Scientist: The target is RNA polymerase sigma-B factor from Glycomyces: MLVQHLPVPSTPTRADEFTPLLAQLQGLADGDPRAGLVREEVVIAAVPLLHHIAYRFTGRGLPQDQLLEIAAAALNAAVDRFTQARSGDFLAYAVPRIADELRRRCHTES

The starting nanobody, numbered sequentially, is: QVQLVESGGGLVQAGGSLRLSCAASGFTLSSALAYWYRQAPGKEREWVAAISGTSSLTRYADSVKGRFTISRDNAKNTVYLQMNSLKPEDTAVYYCNVMEYDGGTSYTSYWGQGTQVTVSA

Predicted starting complex, target first:
Amino acid sequence: MLVQHLPVPSTPTRADEFTPLLAQLQGLADGDPRAGLVREEVVIAAVPLLHHIAYRFTGRGLPQDQLLEIAAAALNAAVDRFTQARSGDFLAYAVPRIADELRRRCHTES
Amino acid sequence: QVQLVESGGGLVQAGGSLRLSCAASGFTLSSALAYWYRQAPGKEREWVAAISGTSSLTRYADSVKGRFTISRDNAKNTVYLQMNSLKPEDTAVYYCNVMEYDGGTSYTSYWGQGTQVTVSA
């Protein structure tokens, strides 16, 4: 299946998975305890992407599970900074920022 | 203290099925992300499946899609992995993992000890 091996930004279905979750998170008041649950669902929706990005950092002194933890935290930071006024493509915004944080952590902690 | 204990591994012929369990203690699974990982000899640990705290969303590695199903039973504080149509390349130690958001800047992981799955040709 050709689609199985394409990078996440090239599959429209994955972009569609984030839109309702981001809208749900945006609709919650500051400090709403449900925000944590929605953030966990964002992380789950992104797991194939996070794995793909983190794989590029394998062997740089951090184990895969720690790379995934760092990537998930970076994803949440990207969610917090993303606005509707940007390109409208959350993955295009988030992917470079996740990669940059992984690079930084590998450099600092290795 | 948090403990995750996997069980249900064993030896099975190709095409067979196994159901893995991950029982949690010292921690309530209903609000936490749960994962299955596996590690074959001489290879890096790889992600297999994920489930949200509400069970509303699941994800699978491409290599197991359509064959494996992750689920949870909050009453038993347990996560499951139903493995069908097993292949020899599924042979590995399977690990349960829970990722908990610290409310700030990071996640913390808890791991089980692993359970061996061996699939014979």

Every structure and binding verdict here comes from computation, not experiment.

Binder S56 in CDR2 hydrogen-bonds to target E41, and L57 rests against target E41 and I44. Do S56->A and L57->I give the target a stronger partner?

Colleague: No, a predicted equivalent, so the start remains the running best. I57 keeps both contacts. A56 loses the hydrogen bond, which seems dispensable here.

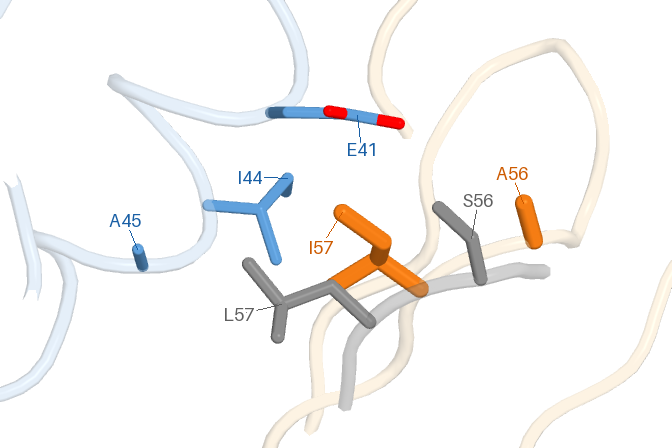
L57->I and S56->A near target E41 and I44, with old side chains gray, new ones orange and target residues blue. Dashes in these pictures mark polar contacts in a single prediction; the description keeps to bonds found in a majority of the models.

Scientist: Binder S52 grazes target I44, Y101 has no steady partner, Y107 engages target E69, A72, A73 and N76, and T108 brushes target E69. S52->L, Y101->K, Y107->F and T108->K: good idea or bad?

Colleague: Bad; predicted binding drops sharply. No reliable pose emerges, and no single swap can be blamed.

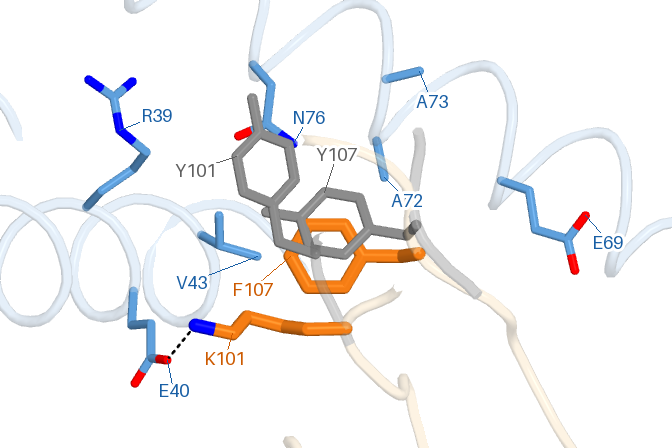
Y107->F and Y101->K with target E40, E69, A72 and N76.

Scientist: Binder S109 in CDR3 hydrogen-bonds to target E69 through backbone and side chain. Would you keep the S109->D variant?

Colleague: Drop it; predicted binding suffers, and the pose is uncertain. Aspartate replaces a hydrogen-bond donor with a negative charge, which target E69 probably repels.

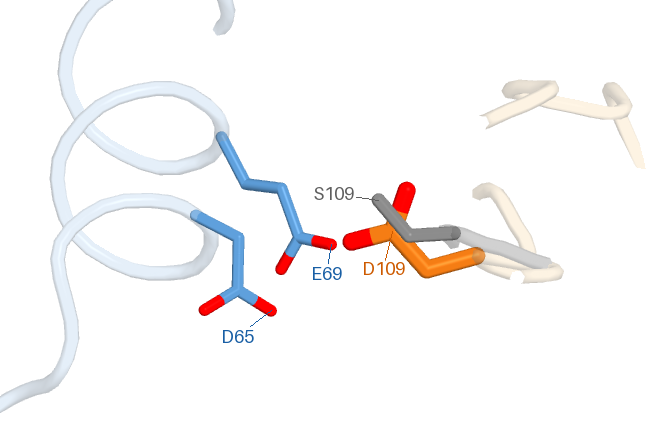
S109->D laid onto the earlier pose, near target D65 and E69.

Scientist: Binder Y35 in CDR1 leans on target V47. Is Y35->R deleterious together with S109->L, at the serine holding target E69?

Colleague: Yes, severely in the predictions, with no dependable pose. Arginine brings charge to a hydrophobic contact and leucine lacks a hydroxyl; either could be responsible.

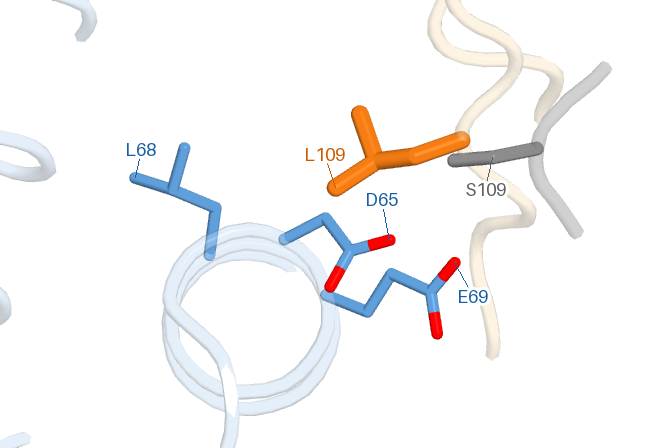
S109->L beside target D65, L68 and E69.

Scientist: Binder L57 touches target E41 and I44, while T105 in CDR3 just reaches target A73. With L57->A and T105->Y, would binding remain the same?

Colleague: No, it is predicted to increase greatly, making this the running best. Y105 lies across target A73, N76 and A77 and hydrogen-bonds to D80. A57 retains target I44, and binder A50, S52 and T54 gain packing. The tyrosine's reach is a plausible cause, though neither swap is isolated.

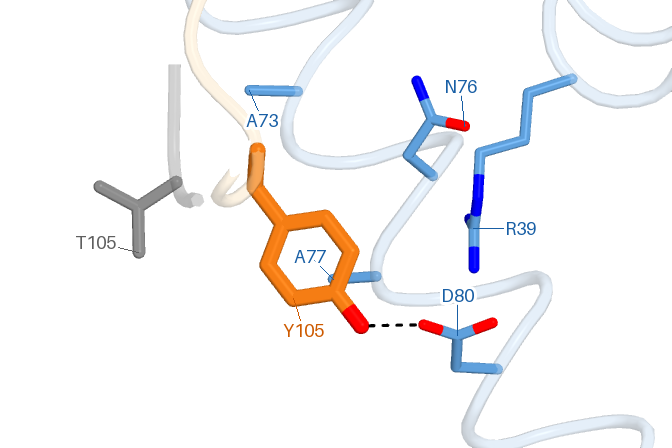
T105->Y with target A73, N76, A77 and D80.

Scientist: Binder Y107 covers target E69, A72 and A73 and hydrogen-bonds to N76. How does Y107->F alone affect the favourability of binding?

Colleague: It goes down steeply in the model. F107 touches only target V43 and A72, and binder T54 loses hydrogen bonds to target E40. The missing hydroxyl probably anchors the ring at target N76.

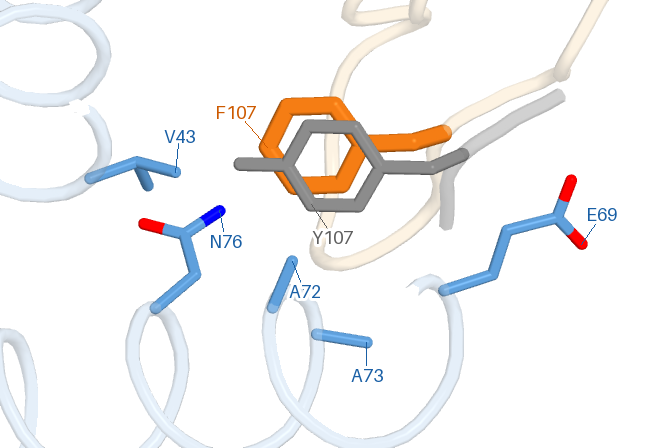
Y107->F among target V43, E69, A72, A73 and N76.

Scientist: Binder A34 in CDR1 has no steady target contact. Does A34->G make a stronger partner?

Colleague: Yes, a stronger predicted partner and the new running best. G34 makes no steady contact either. Binder S56 and A57 regain target E41, while S52 and T54 lose contacts with target I44 and E40. The effect may be indirect, as the contacts don't clearly explain it.

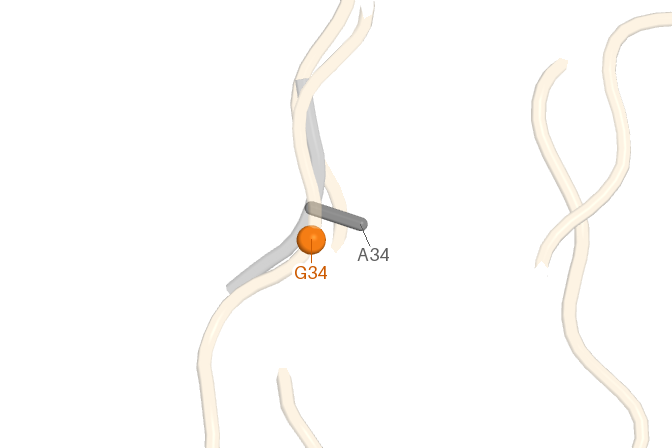
A34->G, with no target residue close enough to draw.

Scientist: In binder CDR2, I51 and T58 graze target I44, T54 skims target L37 and E40, and S56 bonds to target E41. Are I51->S, T54->I, S56->A and T58->A a good idea?

Colleague: No; predicted binding drops. I54 settles against target L37 and E40, and binder S52 and S55 gain hydrogen bonds, but A56 and A57 release target E41. Shrinking I51, normally an inward-facing residue, might unsettle the loop.

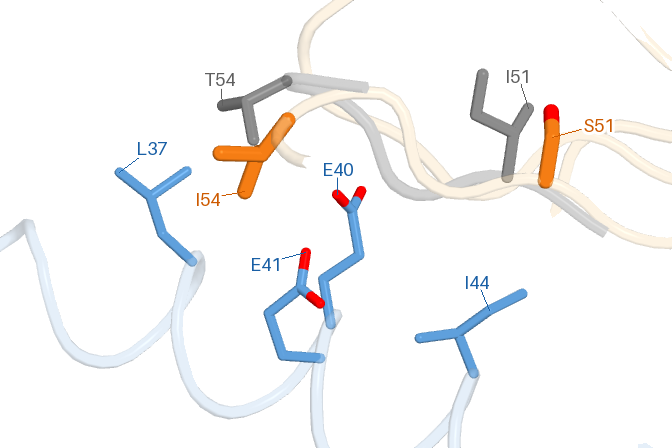
T54->I and I51->S near target L37, E40, E41 and I44.

Scientist: Binder R59 forms a salt bridge with target E17, and Y105 bonds to target D80. Binder S52 brushes target E40 and I44, and T108 brushes target E69. Keep or drop S52->H, R59->W, Y105->F and T108->I?

Colleague: Drop them; predicted binding suffers badly, without a trustworthy pose. Losing both arginine's charge and tyrosine's hydroxyl may leave two target acids unpartnered.

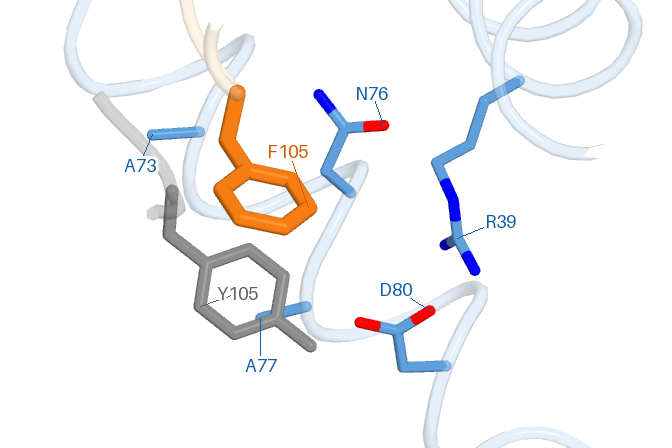
Y105->F near target N76, A77 and D80.

Scientist: Binder S31 lightly touches target E40, and S109 holds target E69. Are S31->Y and S109->T deleterious?

Colleague: Yes, by prediction. Y31 still only skims target E40, and T109 preserves the hydrogen bonds. Packing shifts a little in binder CDR2, but the contacts offer no clear reason.

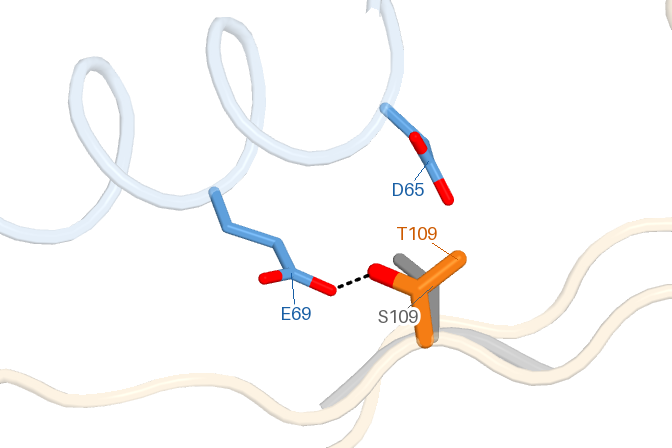
S109->T beside target D65 and E69.

Scientist: Binder Y35 meets target V47, S56 bonds to target E41, M99 grazes target L68, E69 and A72, and Y107 bonds to target N76. Would binding stay the same with Y35->R, S56->T, M99->V and Y107->H?

Colleague: No, it is predicted to decrease greatly, leaving the pose unresolved. Removing two interface tyrosines is a likely cause, though the other swaps may contribute.

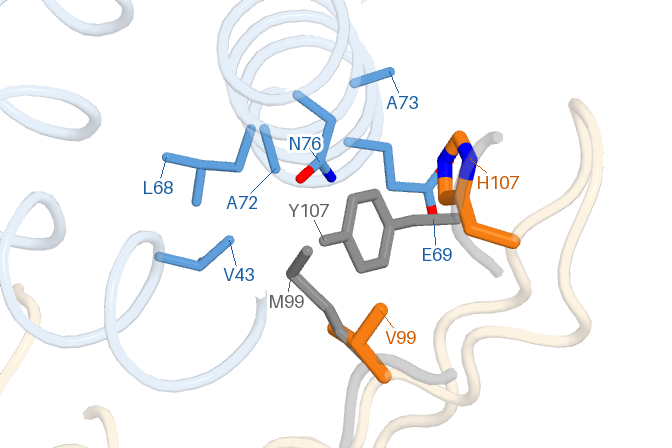
Y107->H and M99->V laid onto the earlier pose, near target L68, E69, A72 and N76.

Scientist: Binder L33 nestles against target E40, V43 and I44, and G53's backbone bonds to target E40. What do L33->D and G53->S do to favourability?

Colleague: It goes up in the model, so both enter the running best. S53 adds a side-chain hydrogen bond to target E40. D33 touches target E40 and I44, putting like charges close together, so the serine may be outweighing some repulsion.

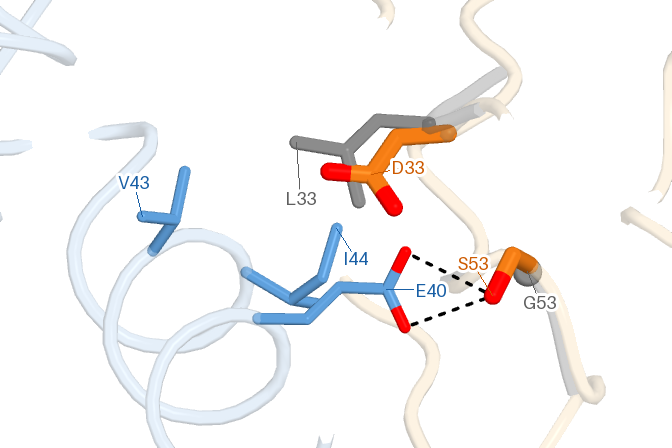
L33->D and G53->S with target E40, V43 and I44.

Scientist: Binder A32 grazes target E40, D33 touches target E40 and I44, S53 bonds to target E40, and A57 contacts target E41 and I44. Do A32->K, D33->Y, S53->G and A57->L make a stronger partner?

Colleague: No, a much weaker predicted one. K32 finds no steady partner, Y33 covers target E40, V43 and I44, and L57 keeps alanine's contacts. G53 forfeits the side-chain bond, and binder R59 loses one to target A45's backbone. Those losses may matter more than the added packing.

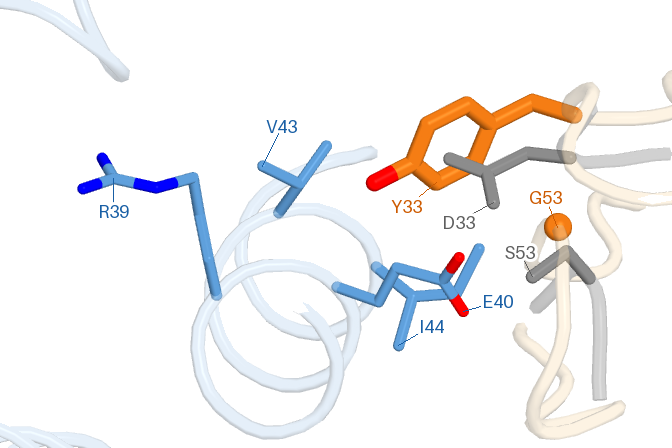
D33->Y and S53->G near target E40, V43 and I44.

Scientist: Binder D33 sits by target E40, while S31, D102 and G104 lack steady contacts. S31->N, D33->L, D102->L and G104->S: good idea or bad?

Colleague: Good; predicted affinity rises, and this becomes the running best. L33 lies against target E40 and V43, N31 brushes target E40, and binder R59 adds packing with target I44 and A45. L102 and S104 make no steady contact. Removing two negative charges plausibly suits this acidic surface.

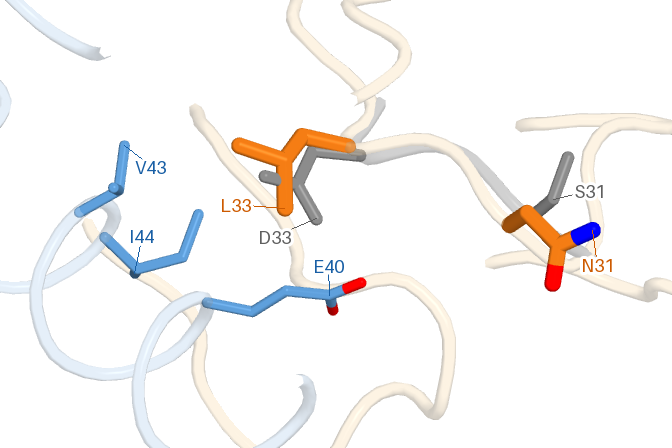
D33->L and S31->N beside target E40, V43 and I44.

Scientist: Binder Y35 rests on target V47, and Y107 spans target E69, A72, A73 and N76. Would you keep Y35->S with Y107->H?

Colleague: Drop them; predicted binding suffers heavily. S35 loses its contact and H107 retains only target A73. The pose shifts, and binder Y37 releases target H51. The smaller side chains probably cannot hold the nanobody in position.

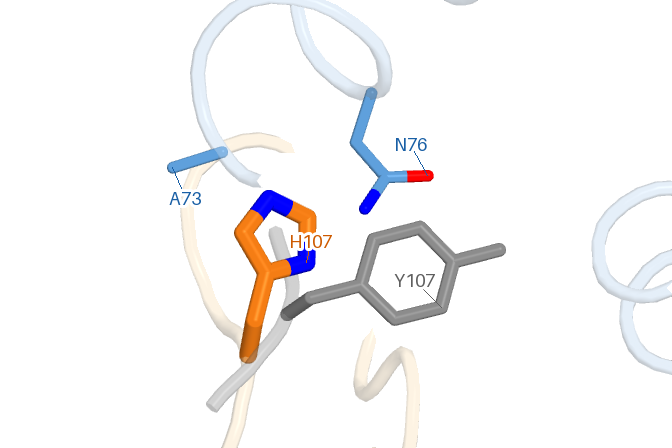
Y107->H near target A73 and N76, with the old binder laid onto the new pose.

Scientist: Binder T58 only skims target I44. Is T58->L deleterious?

Colleague: No, it is predicted to be neutral, and the running best stands. L58 is just as marginal a contact, so its extra bulk apparently goes unused.

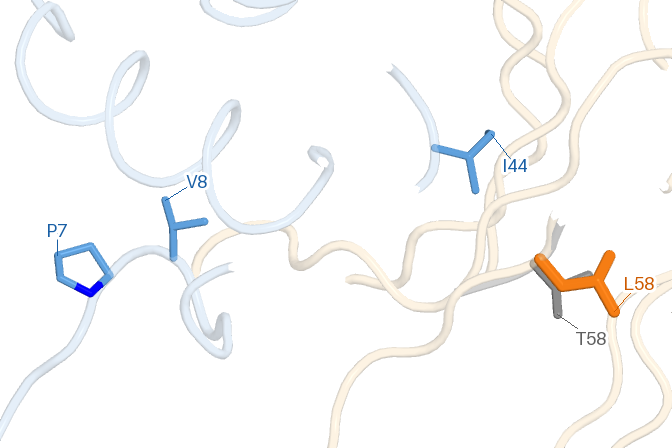
T58->L near target P7, V8 and I44.

Scientist: Which design is best overall?

Colleague: The one carrying S31->N, A34->G, G53->S, L57->A, D102->L, G104->S and T105->Y, with L33 restored. It has a confidently modelled interface and far better predicted binding than the start: QVQLVESGGGLVQAGGSLRLSCAASGFTLSNALGYWYRQAPGKEREWVAAISSTSSATRYADSVKGRFTISRDNAKNTVYLQMNSLKPEDTAVYYCNVMEYLGSYSYTSYWGQGTQVTVSA

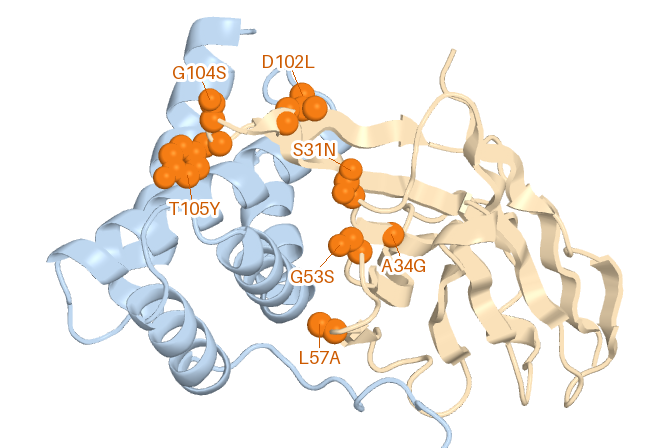
The final complex, with target pale blue, binder pale orange and side chains differing from the start as orange spheres.

Scientist: What does this target want from a binder?

Colleague: The predictions favor hydrogen-bond donors for its acids and aromatic rings against its helices. In binder CDR3, that means Y105 reaching target D80, Y107 reaching target N76, and a small hydroxyl side chain, S109, at target E69. In CDR2, they favor S53 at target E40, a compact A57 against target I44, and positive R59 at target E17.

Binder L33, Y35, Y37 and W47 cover target V43, V47, P48 and H51, with G34 apparently helping indirectly. Single swaps argue against removing the hydroxyl from binder Y107 or putting an acid at binder 109. Grouped swaps suggest, less firmly, avoiding replacements for binder Y35, R59 and Y105.